The starting design is a 77-residue helical minibinder that rests its second and fourth helices against a YcgL domain-containing protein from Gammaproteobacteria.

Starting design: SLARIFREAENGNFRELGNRLKAYLRAKGRRNLRLIEEALRYLEIYIRRAKREQKPERVGEGTKVFRALYRHYRRLQ

Target: MSTAVVKCRVLRCARQDEMYIYLRDDLSEDDIPEALRKRTGRLEEVMQLELSAARKLARVNVLDVMQKLESDGVFLQMPPDGRINAPLHFGD

In silico complex, binder last:
Amino acid sequence: MSTAVVKCRVLRCARQDEMYIYLRDDLSEDDIPEALRKRTGRLEEVMQLELSAARKLARVNVLDVMQKLESDGVFLQMPPDGRINAPLHFGD
Amino acid sequence: SLARIFREAENGNFRELGNRLKAYLRAKGRRNLRLIEEALRYLEIYIRRAKREQKPERVGEGTKVFRALYRHYRRLQ
Repeated sequence: MSTAVVKCRVLRCARQDEMYIYLRDDLSEDDIPEALRKRTGRLEEVMQLELSAARKLARVNVLDVMQKLESDGVFLQMPPDGRINAPLHFGD
Repeated sequence: SLARIFREAENGNFRELGNRLKAYLRAKGRRNLRLIEEALRYLEIYIRRAKREQKPERVGEGTKVFRALYRHYRRLQ
């Protein structure tokens, strides 16, 4: 039974609400494949995160994320239905 | 109320936080600086708690809402 912990950074996609990149802590944004970077555009770090089998994520299986981070270093979390989000504005 | 809106976001309905807050502020006066400042303080607390609890989707949604509301706030200054 593994007790491994995966440290990563969670990056928010500026172009698409609810689209996130999990990036293994030892990697930089330059390590993200070019095709994926073109899809996400500008990324903003929202937090650092420590994943283990005991952690619950809102919409993804933590074990799947850990496996992808261990193998590829990068995990893309898509928005729930793929719809284009309208920007949120309070002044309109 | 603001407290109810944020309680519901903490109970799992965090995706609707922005829409609910927008509707609330429109109803109470979207140029009410004191209310906007209060909402920003609620957002800061919400984001800080989400970070402490390591809930990245809540941090991401909270940060989006905060930036949008703060942008509106600055325009009123």

All structures and binding effects described here are computed, not measured. Residues belong to the binder unless identified as the target's.

Leu21, Lys22, Leu25, Val65, Ala68, Leu69 and His72 surround Phe90, on a target loop. Pro56 and Val59 lie against hydrophobic strand residues around the target's Met47. Arg15, Lys22, Lys64 and Arg67 form salt bridges with the target's Glu18, Asp92, Asp17 and Glu44, respectively. Each candidate is made from, and compared with, the incumbent, the best design so far.

The first candidate has glutamate in place of Leu69, a fourth-helix residue touching the target's Phe90. Predicted affinity falls. Both position 69 and Leu21 lose contact with that ring, and Lys22 loses its hydrogen bond to the target's His89 backbone. A carboxylate probably suits this hydrophobic cluster poorly.

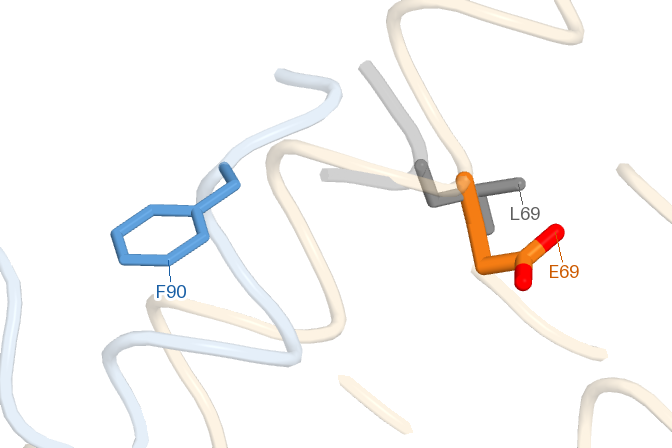
Glutamate in place of Leu69 near the target's Phe90, with the old side chain gray, the new one orange and target residues blue. Here and below, any dashes link polar atoms that lie close in one sampled model; only those that persist from model to model count as bonds in the text.

Next comes glutamate in place of Ala3, a first-helix residue with no lasting target contact. Predicted affinity is essentially unchanged. The glutamate also finds no partner, although Arg30 loses its hydrogen bond to the target's Gly91 backbone.

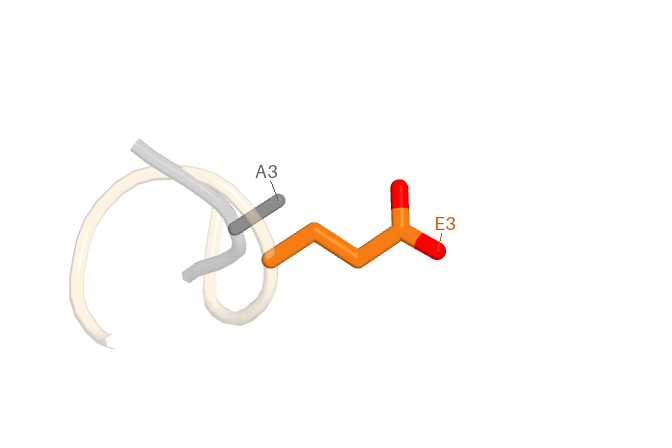
Glutamate in place of Ala3, with no target residue close enough to draw.

Arginine in place of Ala27 alters a second-helix position that does not engage the target. The modelled interaction stays about as strong, presumably because the longer side chain makes no steady contact either.

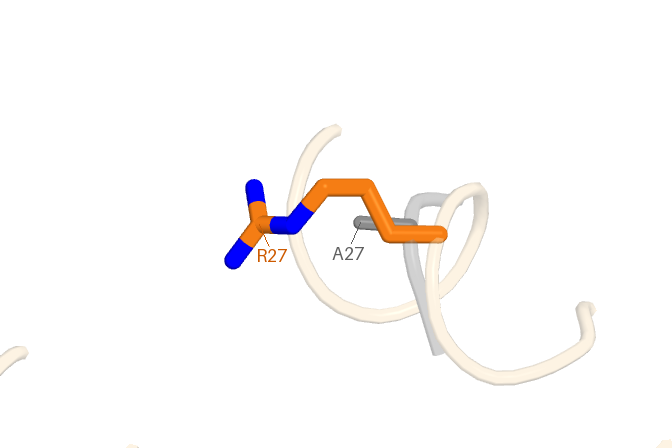
Arginine in place of Ala27, with no target residue nearby.

Methionine in place of Leu69 changes a neighbor of the target's Phe90. This candidate is predicted to bind about as tightly as the incumbent. Methionine keeps the ring contact, suggesting that another hydrophobic side chain can serve, though Lys22 loses its salt bridge.

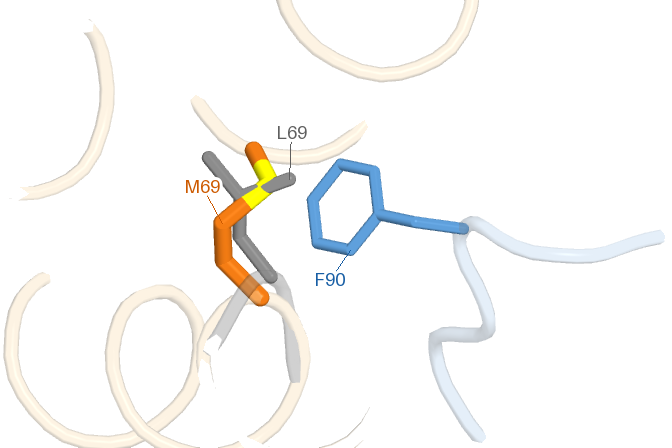
Methionine in place of Leu69, beside the target's Phe90.

Aspartate in place of Val59 puts a charge where the fourth helix meets the target's Val46 and Met47. Predicted affinity holds roughly level. Aspartate makes no steady contact and the binder sits differently, so this is poor evidence that the original arrangement tolerates a charge.

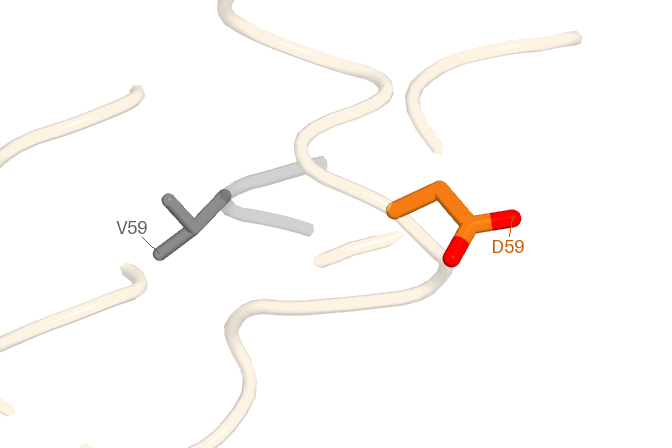
Aspartate in place of Val59, with the old binder laid onto the new pose and no target residue close enough to draw.

Alanine in place of Arg71 shortens a fourth-helix side chain that grazes the target's Leu88. Expected binding is much the same. The lost contact apparently contributes little, and the starting design remains the incumbent.

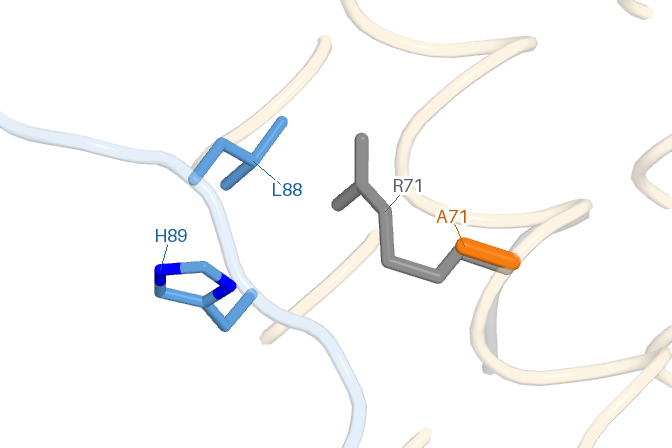
Alanine in place of Arg71, near the target's Leu88 and His89.

Another candidate has isoleucine in place of Thr63, a fourth-helix residue without a steady target partner. Predicted affinity rises, and the substitution is carried forward. Isoleucine reaches the target's Val46, plausibly extending the hydrophobic patch beside Val59 enough to outweigh Lys64's lost contact with the target's Arg12.

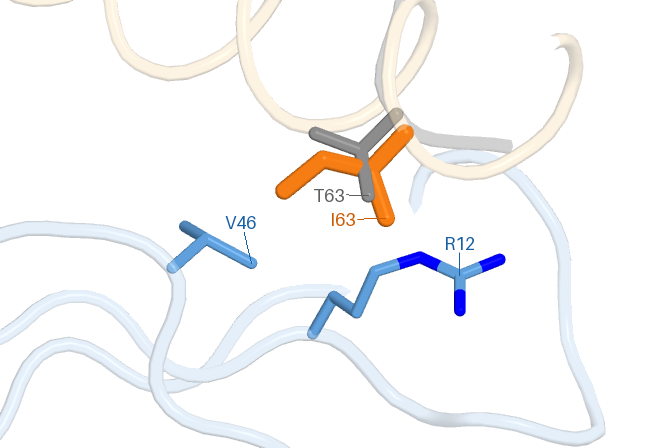
Isoleucine in place of Thr63, with the target's Arg12 and Val46.

Phenylalanine in place of Gly18 adds a ring where the second helix just brushes the target's Leu88 and Phe90. The modelled interaction gets much weaker. The ring touches both, along with the target's His89, but Arg15 loses its salt bridge and Phe14 leaves the target's Ala58. Bulk here probably disturbs the helix's seating, despite new contacts for Glu57 and Glu61.

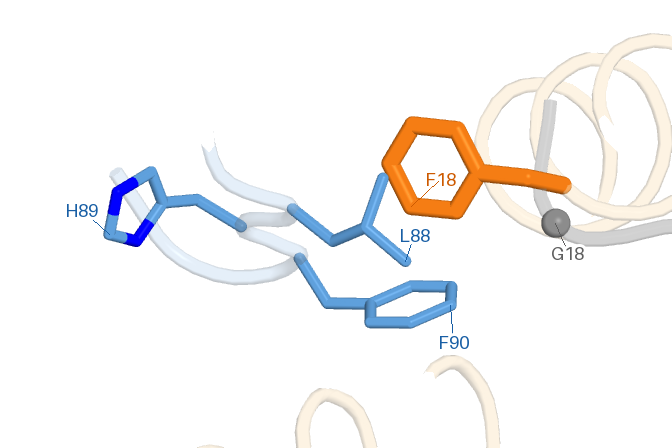
Phenylalanine in place of Gly18, with the target's Leu88, His89 and Phe90.

Tryptophan in place of Glu57 replaces a fourth-helix residue that hydrogen-bonds to the target's Gln77 and Ala58 backbone. The candidate is expected to be a weaker binder. Tryptophan still bonds to the target's Gln77 and touches its Glu18, Tyr20 and Arg59. However, Phe14 loses the target's Ala58 and Pro56 loses the target's Leu49 and Leu57, suggesting that the ring fits at their expense.

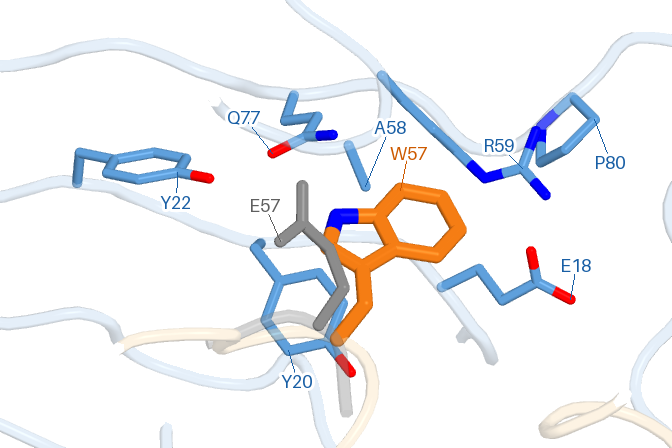
Tryptophan in place of Glu57, among target residues including Glu18, Tyr20, Arg59 and Gln77.

Phenylalanine in place of Val59 enlarges the side chain lying against the target's Val46 and Met47. Predicted affinity falls. Those contacts persist, but Ile63 parts from the target's Val46 and Pro56 from the target's Leu57. The ring may be too bulky for this patch.

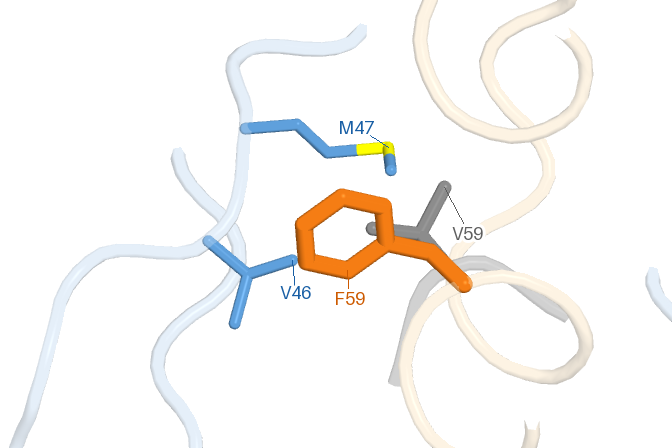
Phenylalanine in place of Val59, beside the target's Val46 and Met47.

Glutamine in place of Leu69 puts a neutral, polar group at a position touching the target's Phe90. This candidate is predicted to bind more weakly. The ring contact disappears, as it does with glutamate but not methionine, which suggests that polarity is costly even without charge.

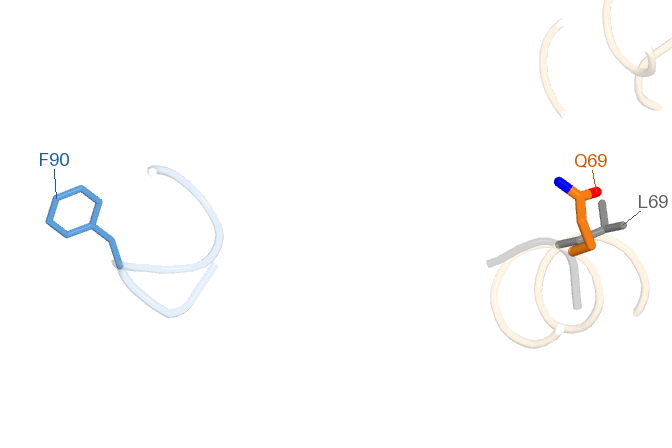
Glutamine in place of Leu69, near the target's Phe90.

Tyrosine in place of Phe14 adds a hydroxyl to the second-helix ring resting on the target's Ala58. The modelled interaction gets stronger, making this the incumbent. Tyrosine keeps that contact, Arg15 reaches the target's Pro80, and Gln54 trades contacts, gaining a hydrogen bond to the target's Gln48 backbone. The hydroxyl has no evident partner, so the cause is unclear.

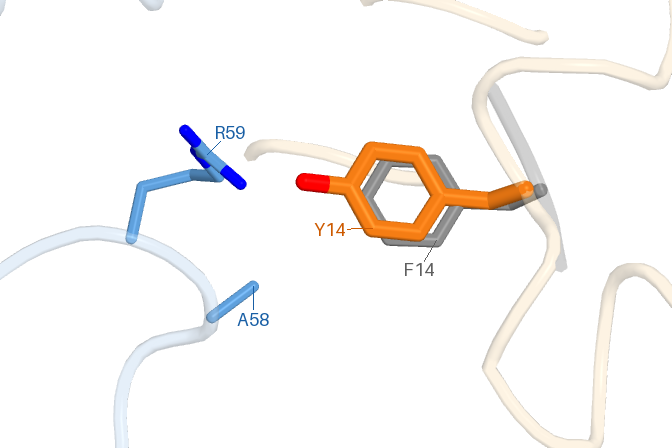
Tyrosine in place of Phe14, with the target's Ala58 and Arg59.

With tyrosine in place of Gly18, which only skims the target's Leu88 and Phe90, predicted affinity falls. Tyrosine lies against both and hydrogen-bonds to the target's His89 backbone, yet Arg15 loses its salt bridge and Tyr14 leaves the target's Ala58. As with phenylalanine, local gains seem to displace useful contacts along the helix.

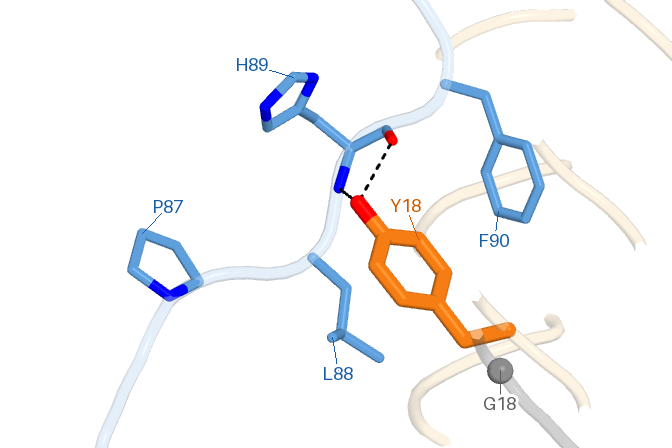
Tyrosine in place of Gly18, with the target's Pro87, Leu88, His89 and Phe90.

Tyrosine in place of His72 changes the fourth-helix ring that meets the target's Phe90 and Gly91. Predicted affinity hardly moves. Tyrosine keeps both contacts and appears to do the same job.

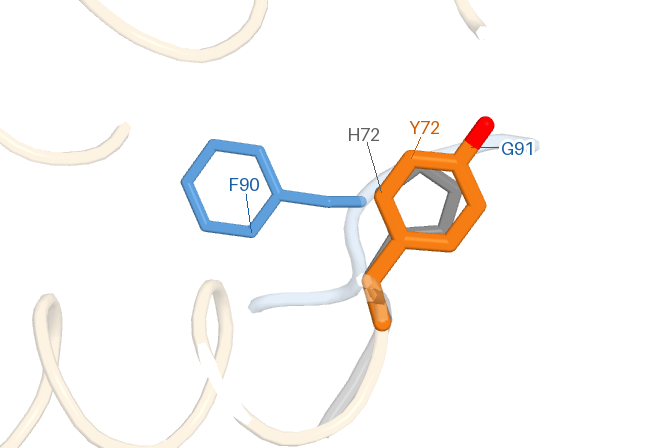
Tyrosine in place of His72, beside the target's Phe90 and Gly91.

Asparagine in place of His72 offers those same target residues a smaller side chain. The modelled interaction is comparable to the incumbent's, so histidine stays. Only the contact with the target's Phe90 survives, implying that the other is dispensable.

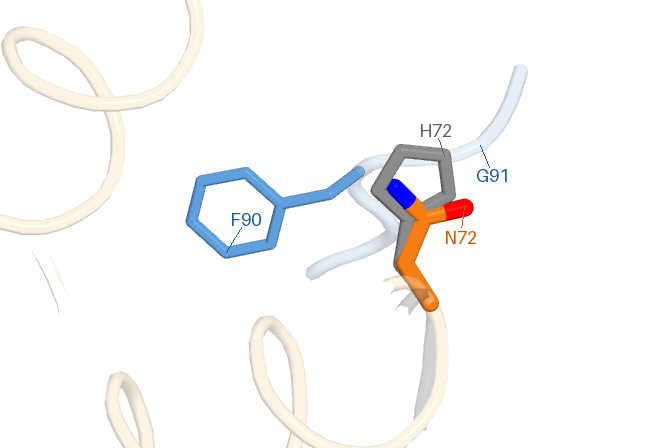
Asparagine in place of His72, with the target's Phe90 and Gly91.

Glutamine in place of Glu61 neutralizes a fourth-helix residue that forms a salt bridge with the target's Arg83 but also lies near its negatively charged Glu18. This candidate is predicted to bind more tightly and becomes the incumbent. Glutamine hydrogen-bonds to the target's Asp17, and Lys64 gains contact with the target's Leu88. Together with relief from repulsion, these gains probably outweigh the lost bridge.

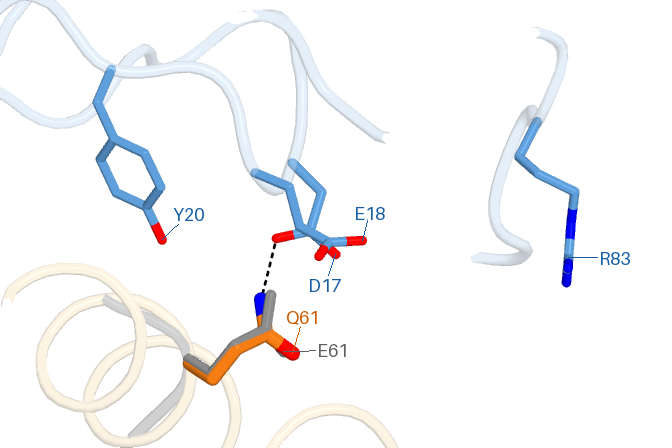
Glutamine in place of Glu61, among the target's Asp17, Glu18, Tyr20 and Arg83.

Glutamate in place of Leu69, which still touches the target's Phe90, is now tried on this incumbent. Predicted affinity falls sharply. Position 69 and Leu21 again lose the ring, and Lys22 lets go of the target's His89. The substitutions retained elsewhere do not appear to compensate for a charge in this cluster.

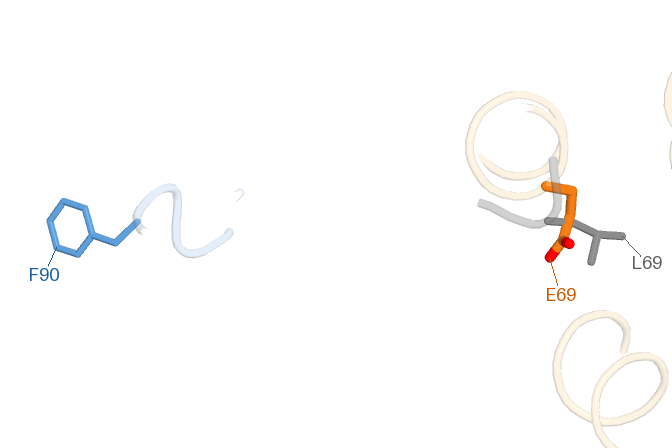
Glutamate in place of Leu69, shown with the target's Phe90.

Histidine in place of Gln54 alters a loop residue that touches the target's Leu49 and Arg55 and hydrogen-bonds to its backbone at Gln48 and Glu50. The result is expected to be a weaker binder. Histidine still touches the first pair and bonds to the target's Arg55, but the backbone bonds vanish, perhaps because a rigid ring cannot match glutamine's reach.

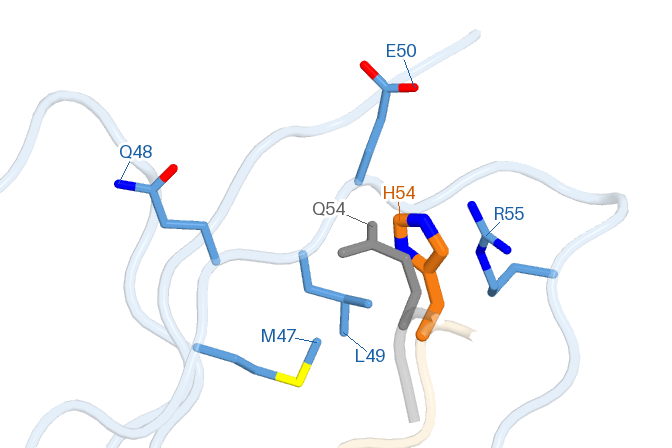
Histidine in place of Gln54, with the target's Met47, Gln48, Leu49, Glu50 and Arg55.

The best design overall has tyrosine in place of Phe14, glutamine in place of Glu61 and isoleucine in place of Thr63. It is predicted to bind far more tightly than the starting design, and its interface is modelled with confidence.

Final design: SLARIFREAENGNYRELGNRLKAYLRAKGRRNLRLIEEALRYLEIYIRRAKREQKPERVGQGIKVFRALYRHYRRLQ

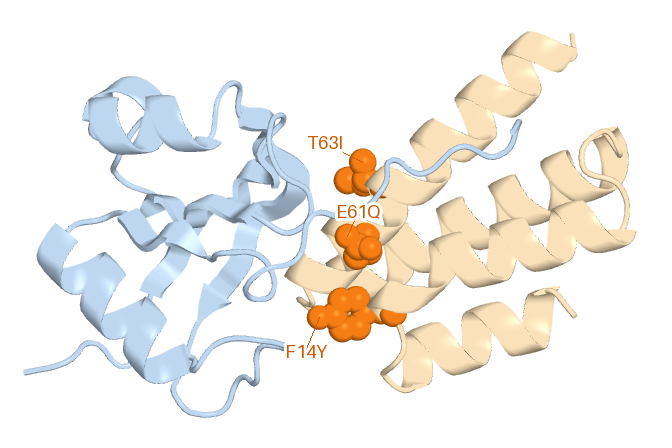
The final complex, with the target pale blue, the binder pale orange and the substituted side chains as orange spheres.

The predictions favor a binder that encloses the target's Phe90 in hydrophobic side chains, here Leu21, Leu25, Val65, Ala68 and Leu69. Position 69 takes leucine or methionine, with glutamate and glutamine disfavored, while position 72 is more forgiving. Against the target's strands, the preferred design sets Pro56, valine rather than phenylalanine at 59, and isoleucine at 63. Tyrosine at 14 covers the target's Ala58.

Among polar positions, the predictions favor Gln54 bonding to the target's backbone, Glu57 bonding to the target's Gln77, and neutral Gln61 beside the target's acidic Asp17 and Glu18. The salt bridges of Arg15, Lys22, Lys64 and Arg67 persist, though no substitution tests them directly. Large rings at 18, 57 and 59 are best avoided, since those tried touch the target while neighboring contacts are lost, and predicted affinity falls.